Substitutions in a minibinder against an SprT family metalloprotease

The starting design is an 84-residue minibinder that lays its third helix and a short strand against an SprT family zinc-dependent metalloprotease from Actinomycetes.

Target: MNLSDAHALATHLVRHHGLTGWSVGWDNARRRAGLCRHQNRMISLSRHLVALYDAEQVREVVLHEIAHALVGPAHQHDAVWRATARRIGCTGRREIPPDAPRPPAPWVGRCPRGHEFERFRRPPGPASCSACSARFDQRFLIEWHRRGVGGTT

Starting design: QPLSRPELLALARRLAREEMEEAAERAEARGGRRPRFRAESREEIEALAERVLRRLERRGIEVEDEDEFYDFIADKSNLHYAPQ

Predicted starting complex, target first:
Amino acid sequence: MNLSDAHALATHLVRHHGLTGWSVGWDNARRRAGLCRHQNRMISLSRHLVALYDAEQVREVVLHEIAHALVGPAHQHDAVWRATARRIGCTGRREIPPDAPRPPAPWVGRCPRGHEFERFRRPPGPASCSACSARFDQRFLIEWHRRGVGGTT
Amino acid sequence: QPLSRPELLALARRLAREEMEEAAERAEARGGRRPRFRAESREEIEALAERVLRRLERRGIEVEDEDEFYDFIADKSNLHYAPQ
């Protein structure tokens, strides 16, 4: 979904459900689509995952986090949360994330024996494969590459 | 701006639930019975989540986003950094 459209949808849903003083923000999460930040009164959405979702999937994520905001931080996915989620139109037909597609991690690593690794951030220093040695061992240093960057539009 | 303790707990619980769901799927694939999702599973999720948070606290590590959290967990499971 276009991120501007997703922000508008989420902002509309937040206001529609009476969450006065709440905002919609973005984060860099790659494995969870949404998070309710009670301290900041903010529903935070993954810019990476939302870009891959359709409008129905984004609505589902936003309603899930709105349910958390409505019931407060003392409830997780308990009966109170579930009753609220159902009432506001969260379908519950699928588990709320991670049934949606995830972007691959941008950093790919390979050891000399062909074991593969991935990281969301560039590793901060030299690392060796734990499958090849129980300790750091320079013979099994992981070579890191940024996942292929297409020169696209 | 570091993630708050409630935010870290939410991430750790989600990770624990995902791992338990994967374990259940593997058990079914081997011809076993799917493990039940009852109060026992919730207690296991809490125990795993608390273990993760104790590792962060012991190391004095502040985590600013979900990507950093997941990379930290992966670092503990599949590689060794050079000693400093």
């Amino acid at each position: 979904m276009n991120l501007s459209d997703a922000h508008a949808l989420a902002t509309h849903l937040v206001r529609h459900h009476g969450l006065t003083g709440w905002s919609v923000g973005w984060d860099n999460a790659r494995r969870r689509a949404g998070l309710c930040r009670h301290q900041n009164r903010m529903i935070s959405l993954s810019r990476h995952l939302v870009a891959l979702y359709d409008a129905e999937q984004v609505r589902e994520v936003v309603l899930h986090e709105i349910a958390h905001a409505l019931v407060g931080p003392a409830h997780q996915h308990d009966a109170v949360w579930r009753a609220t989620a159902r009432r506001i139109g969260c379908t519950g037909r699928r588990e709320i994330p991670p049934d949606a597609p995830r972007p691959p991690a941008p950093w790919v690593g390979r050891c000399p024996r062909g074991h593969e690794f991935e990281r969301f951030r560039r590793p901060p220093g030299p690392a060796s494969c734990s499958a090849c040695s129980a300790r750091f061992d320079q013979r099994f240093l992981i070579e890191w590459h940024r996942r292929g960057v297409g020169g696209t539009t | 701006q570091p993630l708050s303790r409630p935010e870290l707990l939410a991430l750790a619980r989600r990770l624990a639930r995902e791992e338990m769901e994967e374990a259940a799927e593997r058990a079914e694939a081997r011809g076993g019975r799917r493990p039940r999702f009852r109060a026992e599973s919730r207690e296991e999720i809490e125990a795993l989540a608390e273990r993760v948070l104790r590792r962060l606290e012991r190391r004095g590590i502040e985590v600013e986003d979900e990507d950093e959290f997941y990379d930290f967990i992966a670092d503990k499971s599949n590689l060794h950094y050079a000693p400093q």

Acidic side chains on and just before that helix face the target's Arg30, Arg32, Arg119 and Arg121. The strand runs alongside the target's Ser128, while the first helix reaches its Arg32 and Arg37. Every structure and binding outcome here comes from computation, and nothing has been measured. Each design is compared with the parent, meaning the best design so far.

1. The first design combines E66L, S77N and L79E. All told, it is predicted to bind the target more weakly, and it has no reliable placement. In the parent, Glu66 forms a salt bridge with the target's Arg32, Ser77 grazes its Ser130, and Leu79 rests against its Ala127, Ile142 and Trp144. Removing an ion pair and pushing a charge into a hydrophobic patch could both hurt, but their effects cannot be separated here.

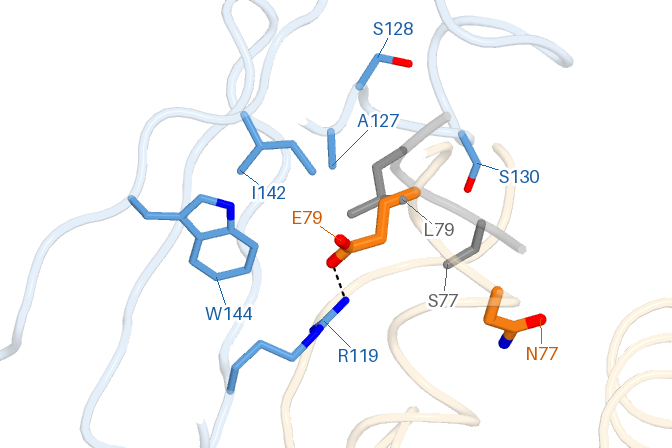
L79E and S77N near the target's Ser130, Ile142 and Trp144, with old side chains gray, new ones orange and target residues blue. In every panel, a dashed line is a polar contact in that particular model; the text counts only contacts that most of the models share.

2. Next is D71A. It seems from the prediction that this variant binds less strongly than the parent. Asp71 lies against the target's Arg119 and Phe120 and hydrogen bonds to the backbone of Phe120 and Arg121. An alanine side chain cannot accept those bonds, which may be why the model finds no dependable binding position.

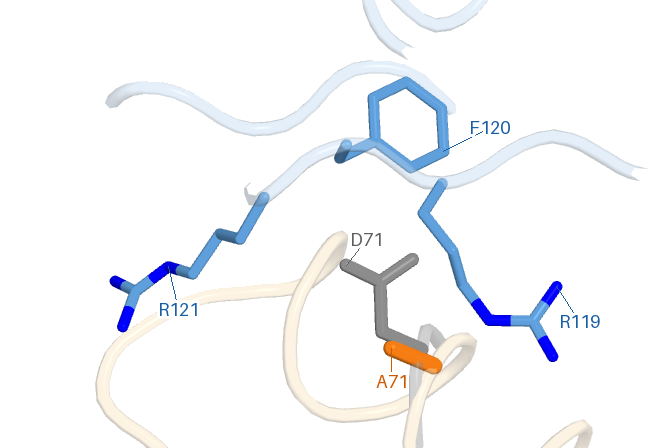
D71A, laid onto the parent's pose, beside the target's Arg119, Phe120 and Arg121.

3. For the E66Q variant, the predicted interface binds worse, and its geometry is uncertain. The parent's Glu66 touches the target's Ala29 and pairs with its Arg32. Glutamine keeps the size but drops the charge, suggesting that the negative charge is what counts here.

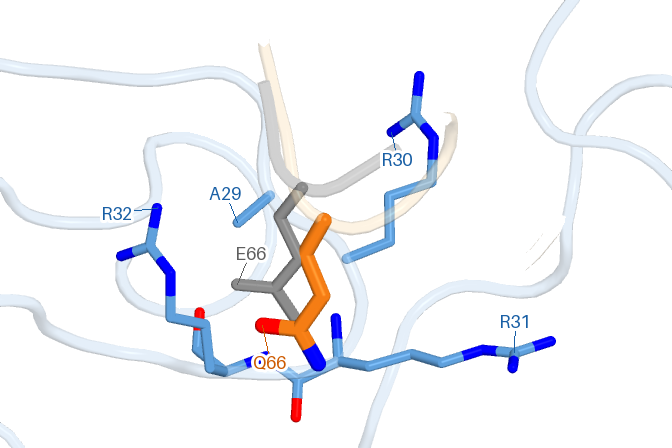
E66Q, laid onto the parent's pose, near the target's Ala29 and Arg32.

4. All told, the Q1N variant is expected to bind more weakly. Gln1 only brushes the target's Asn40, yet shortening it leaves the complex poorly defined. The contacts do not explain this, so a lost pose need not mean that an important contact has been broken.

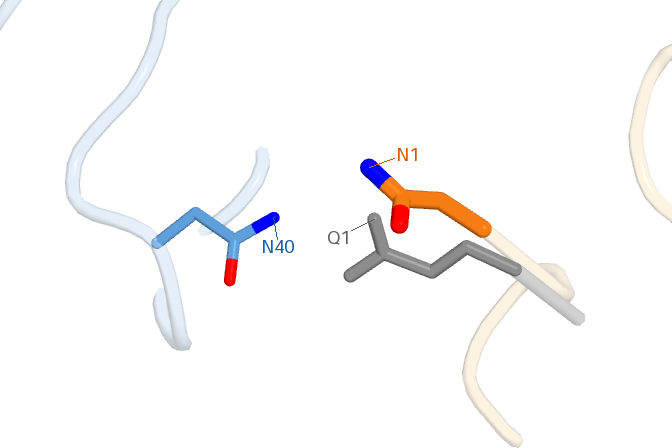
Q1N, laid onto the parent's pose, next to the target's Asn40.

5. This design carries D71E, D75A and H80K. It seems to bind less strongly than the parent in the model, with no trustworthy pose. Besides lengthening Asp71, it removes Asp75's salt bridge to the target's Arg119. It also replaces His80, which nestles among the target's Ser130, Ala134, Arg135 and Phe136 and hydrogen bonds to that loop's backbone. A flexible lysine may fit there poorly, but any of the three could be responsible.

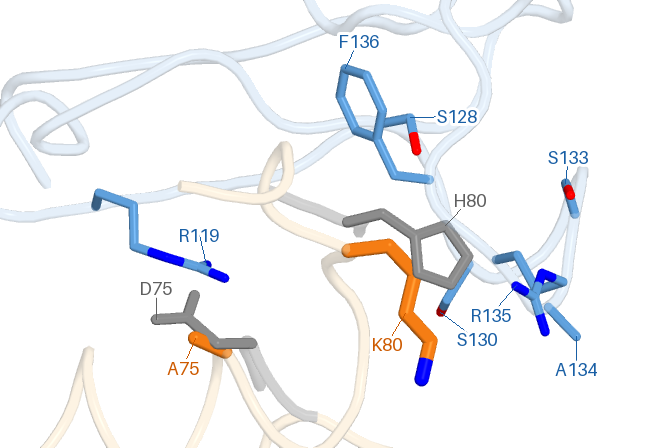
H80K and D75A with the target's Arg119, Ser130, Ala134 and Phe136.

6. For the variant with L15F, A23Q and L79F, the predicted interface binds better, and this becomes the parent. Positions 15 and 23 have no lasting target contact before or after. Phe79 keeps leucine's contacts and adds the target's Phe117 and Arg119, so the larger ring plausibly fills the patch better, though it is not tested alone. The binder also shifts: Glu7 and Leu11 leave the target's Arg37 and Arg32, while Glu46 and Glu66 meet its Arg31.

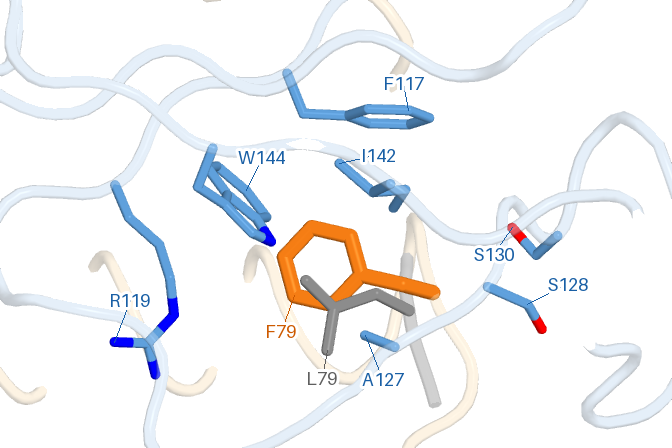
L79F among the target's Phe117, Arg119, Ala127, Ile142 and Trp144.

7. It seems that V63P binds far less strongly than the parent, according to the prediction, and it cannot be placed reliably. Val63 sits in the loop before the third helix and makes no consistent target contact. Proline might distort that loop, but the contacts offer no explanation.

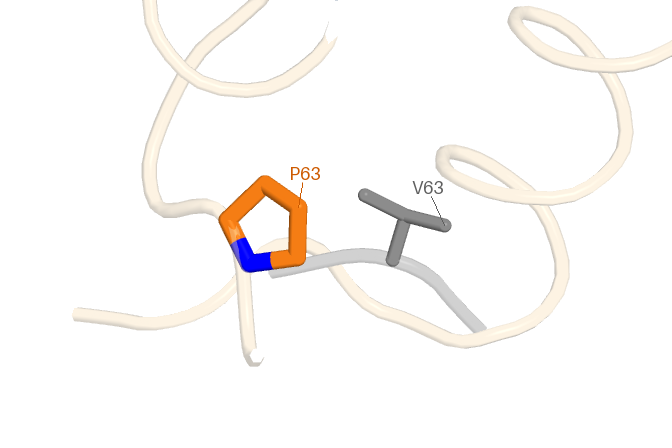
V63P, laid onto the parent's pose, with no target residue close enough to draw.

8. For E68Q, the modelled interface binds much worse and has no settled arrangement. In this parent, Glu68 of the third helix only skims the target's Arg121. Its charge may help attract this arginine-rich surface, although so light a contact hardly accounts for the size of the loss.

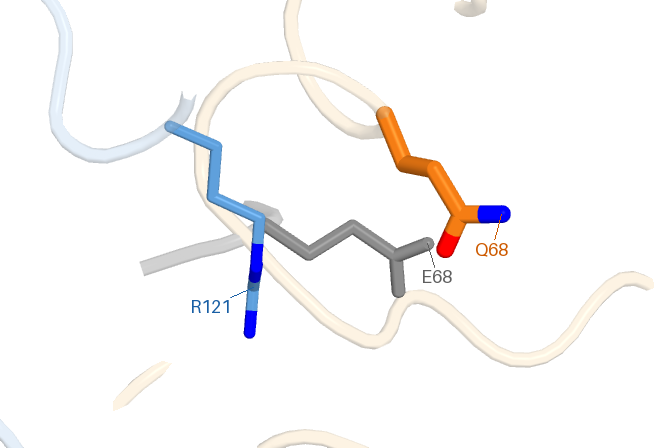
E68Q, laid onto the parent's pose, near the target's Arg121.

9. Now D71E appears alone. All told, it is predicted to bind much more weakly, without a credible pose. The parent's Asp71 has both its hydrogen bonds to the target's backbone and a salt bridge to the target's Arg119. Glutamate keeps the charge but reaches one carbon farther. Together with D71A, this suggests that the site needs a carboxylate at just the right distance.

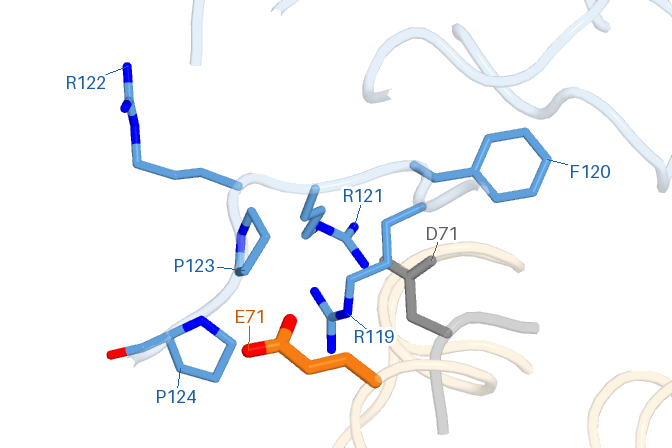
D71E, laid onto the parent's pose, along the target's Arg119 to Pro124.

10. It seems from the model that R36Y binds far less strongly than the parent, with its position left unresolved. Arg36, in a binder loop, leans on the target's Ala134. A rigid ring may suit that spot less well than a flexible chain, but this contact is thin evidence.

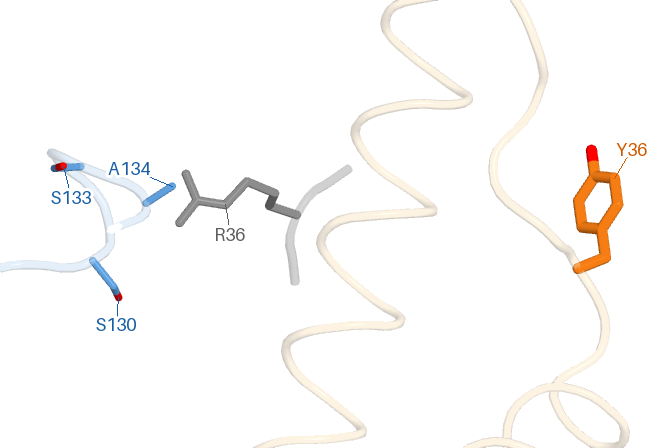
R36Y, laid onto the parent's pose, near the target's Ser130, Ser133 and Ala134.

11. For D65K, the interface is computed to bind worse. Asp65, just before the third helix, forms a salt bridge with the target's Arg121, whereas lysine makes no lasting contact. The binder's Glu68 takes up a bridge to that arginine, but this apparently does not make up for reversing the charge.

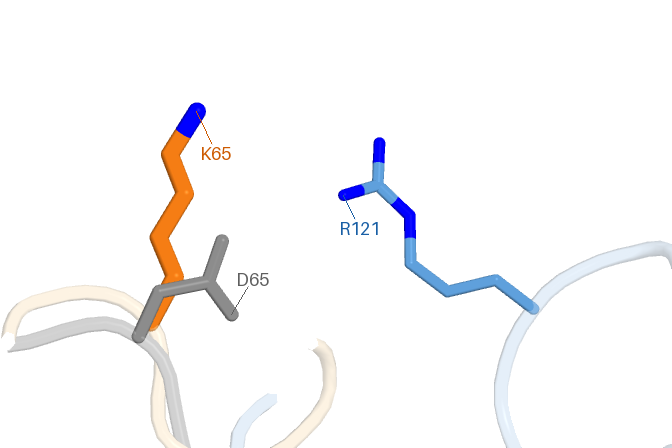
D65K beside the target's Arg121.

12. All told, Y81P is predicted to bind much more strongly, and it becomes the parent. Tyr81, on the strand, hydrogen bonds to the target's Arg119 and lies against its Pro124, Gly125 and Ala127. Proline gives these up for light touches on the target's Pro126, Ala127 and Phe136, so direct contacts do not explain the gain. It may instead hold the strand in a suitable shape. Elsewhere, the binder's Glu43 and Leu53 reach the target's Pro98 and Arg32, while Glu66 leaves its Arg31.

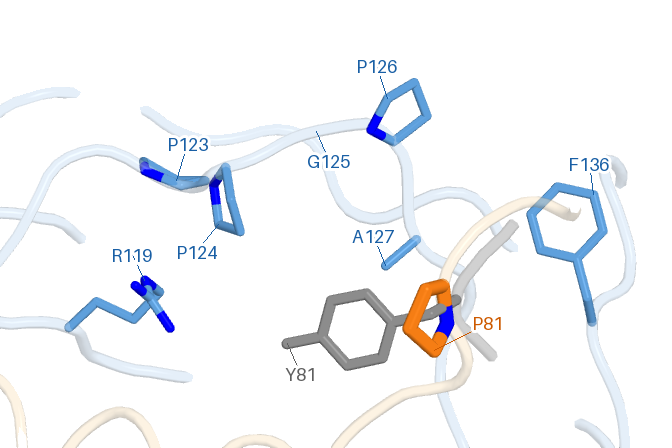
Y81P near the target's Arg119, Pro126, Ala127 and Phe136.

13. It seems that I45V binds far less strongly than the parent in the prediction. Neither side chain at this second-helix position keeps contact with the target. Even so, the binder's Asp71 and Asp75 lose their bridges to the target's Arg119, Asp71 pairs with its Arg31, and Tyr70 leaves its Phe120. Removing a methyl group may alter the binder's internal packing enough to move the third helix.

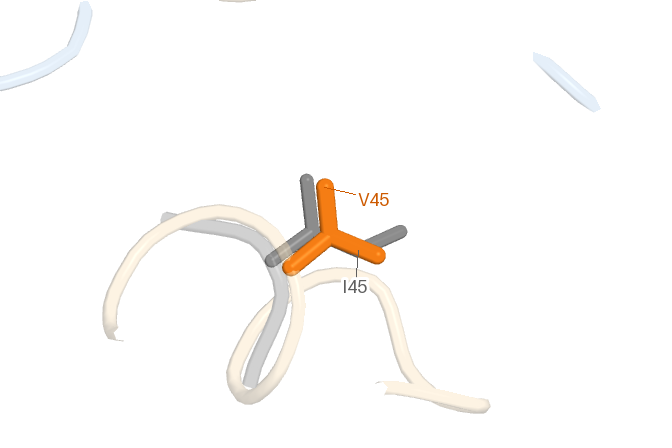
I45V, with no target residue close enough to draw.

14. For the variant with A47M, Y70E and D75M, the predicted interface binds much worse, and no convincing pose emerges. Ala47 has no regular target contact, but Tyr70 rests against the target's Arg31 and Phe120, and Asp75 pairs with its Arg119. Losing the ring, the charge or both could explain the drop.

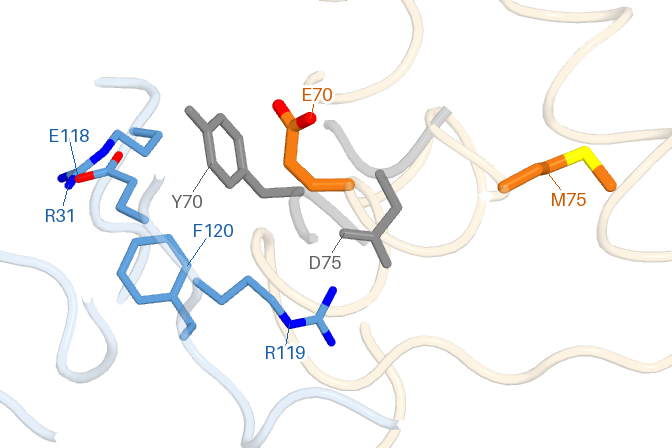
Y70E and D75M, laid onto the parent's pose, near the target's Arg31, Arg119 and Phe120.

15. All told, E25R is expected to bind more strongly, and it is carried forward as the parent. This first-helix position has no persistent target contact with either residue, so the effect is presumably indirect. The binder's Arg42 and Glu46 gain contacts with the target's Glu118 and Arg102, respectively, while Phe79 loses touch with its Ala127.

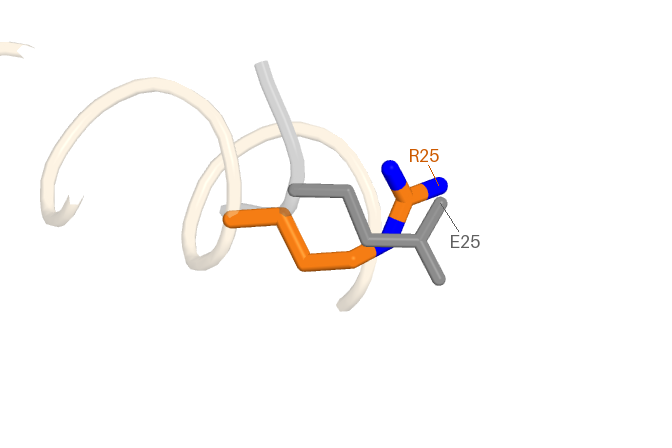
E25R, with the old binder laid onto the new pose and no target residue close enough to draw.

16. This design combines A10E, D75L and S77A. It seems to bind far less strongly than the parent in the model, which cannot place it reliably. Ala10 makes no lasting target contact, and Ser77 just grazes the target's Ser130. Leucine cannot replace Asp75's salt bridge to the target's Arg119, making that substitution the likeliest suspect, though it is not isolated.

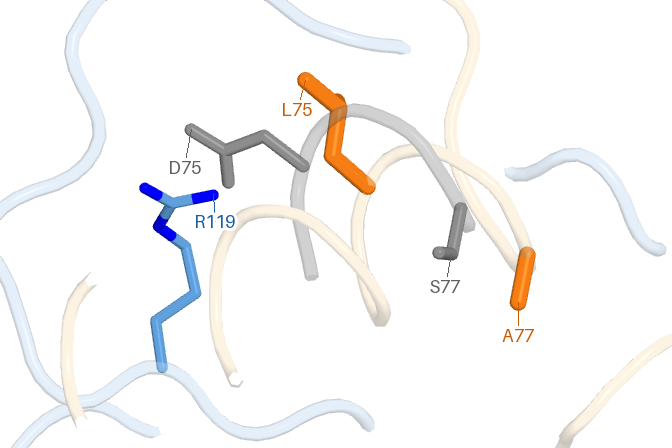
S77A and D75L near the target's Arg119.

17. For A10E alone, the predicted interface binds about the same, and the parent stays. Neither alanine nor glutamate at this first-helix position engages the target. The previous loss therefore probably involves D75L, S77A or both.

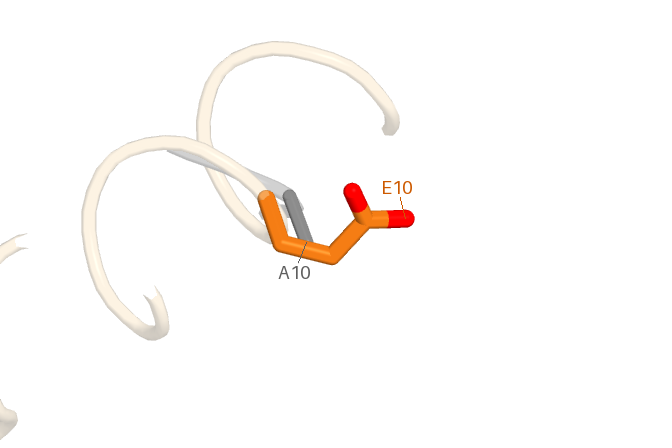
A10E, with no target residue close enough to draw.

18. All told, the variant with R42D, R58M and D65Q is predicted to bind much more weakly, and its placement is uncertain. The parent's Arg42 lies against the target's Arg102 and Glu118, Arg58 touches its Pro73, and Asp65 pairs with its Arg121. Aspartate at 42 could relieve repulsion from Arg102 but introduce it with Glu118. Losing the Asp65 charge may also hurt, as D65K suggests, but the blame cannot be assigned.

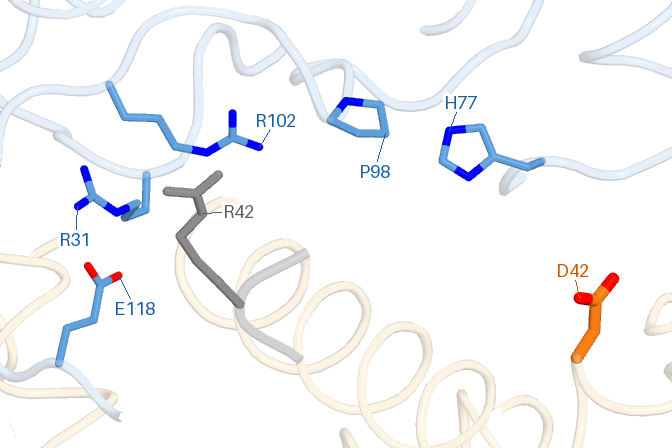
R42D, laid onto the parent's pose, near the target's Arg102 and Glu118.

19. This design carries N78S, H80M and A82M. It seems from the prediction to bind far less strongly than the parent. Asn78 touches the target's Phe117 and hydrogen bonds through its backbone to Ser130, whereas serine only brushes the target's Arg119 and Ser130. Met80 loses histidine's hydrogen bonds and retains just a glancing contact with the target's Ala134. Met82 loses alanine's contacts with the target's Pro126 and Phe136. Backbone bonds disappear at all three positions, suggesting that the strand peels away.

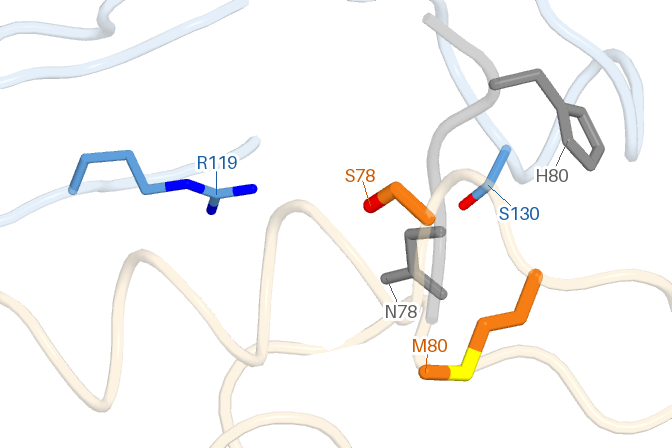
H80M and N78S near the target's Arg119 and Ser130, with the old binder laid onto the new pose.

The best design overall is design 15, carrying L15F, A23Q, E25R, L79F and Y81P. It is predicted to bind far more strongly than the start, with a confidently modelled interface.

Final design: QPLSRPELLALARRFAREEMEEQARRAEARGGRRPRFRAESREEIEALAERVLRRLERRGIEVEDEDEFYDFIADKSNFHPAPQ

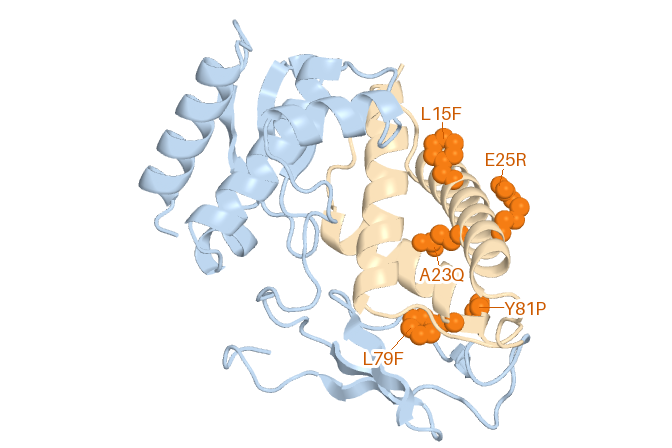
The whole final complex, with the target pale blue, the binder pale orange and the side chains that differ from the start as orange spheres.

The predictions favor an acidic face toward the target's Arg30, Arg32, Arg119 and Arg121. Single substitutions support keeping the binder's Asp65, Glu66, Glu68 and especially Asp71, where even glutamate is disfavored. Asp75, Asp67 and the ring of Tyr70 also serve this face, though none is tested alone. In the final model, the second helix adds salt bridges from Glu46 to the target's Arg31 and Arg102, and from Arg54 to its Glu65 and Glu95.

Around the strand, the predictions favor proline at 81. With less certainty, they favor phenylalanine at 79 against the target's Phe117, Ile142 and Trp144, histidine at 80 against its loop from Ser130 to Phe136, and retaining Asn78 and Ala82 with their backbone hydrogen bonds. Away from the interface, they favor arginine at 25 and isoleucine at 45. They argue against neutralizing or reversing the acidic face, putting proline at 63 or tyrosine at 36, and assuming that a residue is free to change just because it makes little contact with the target.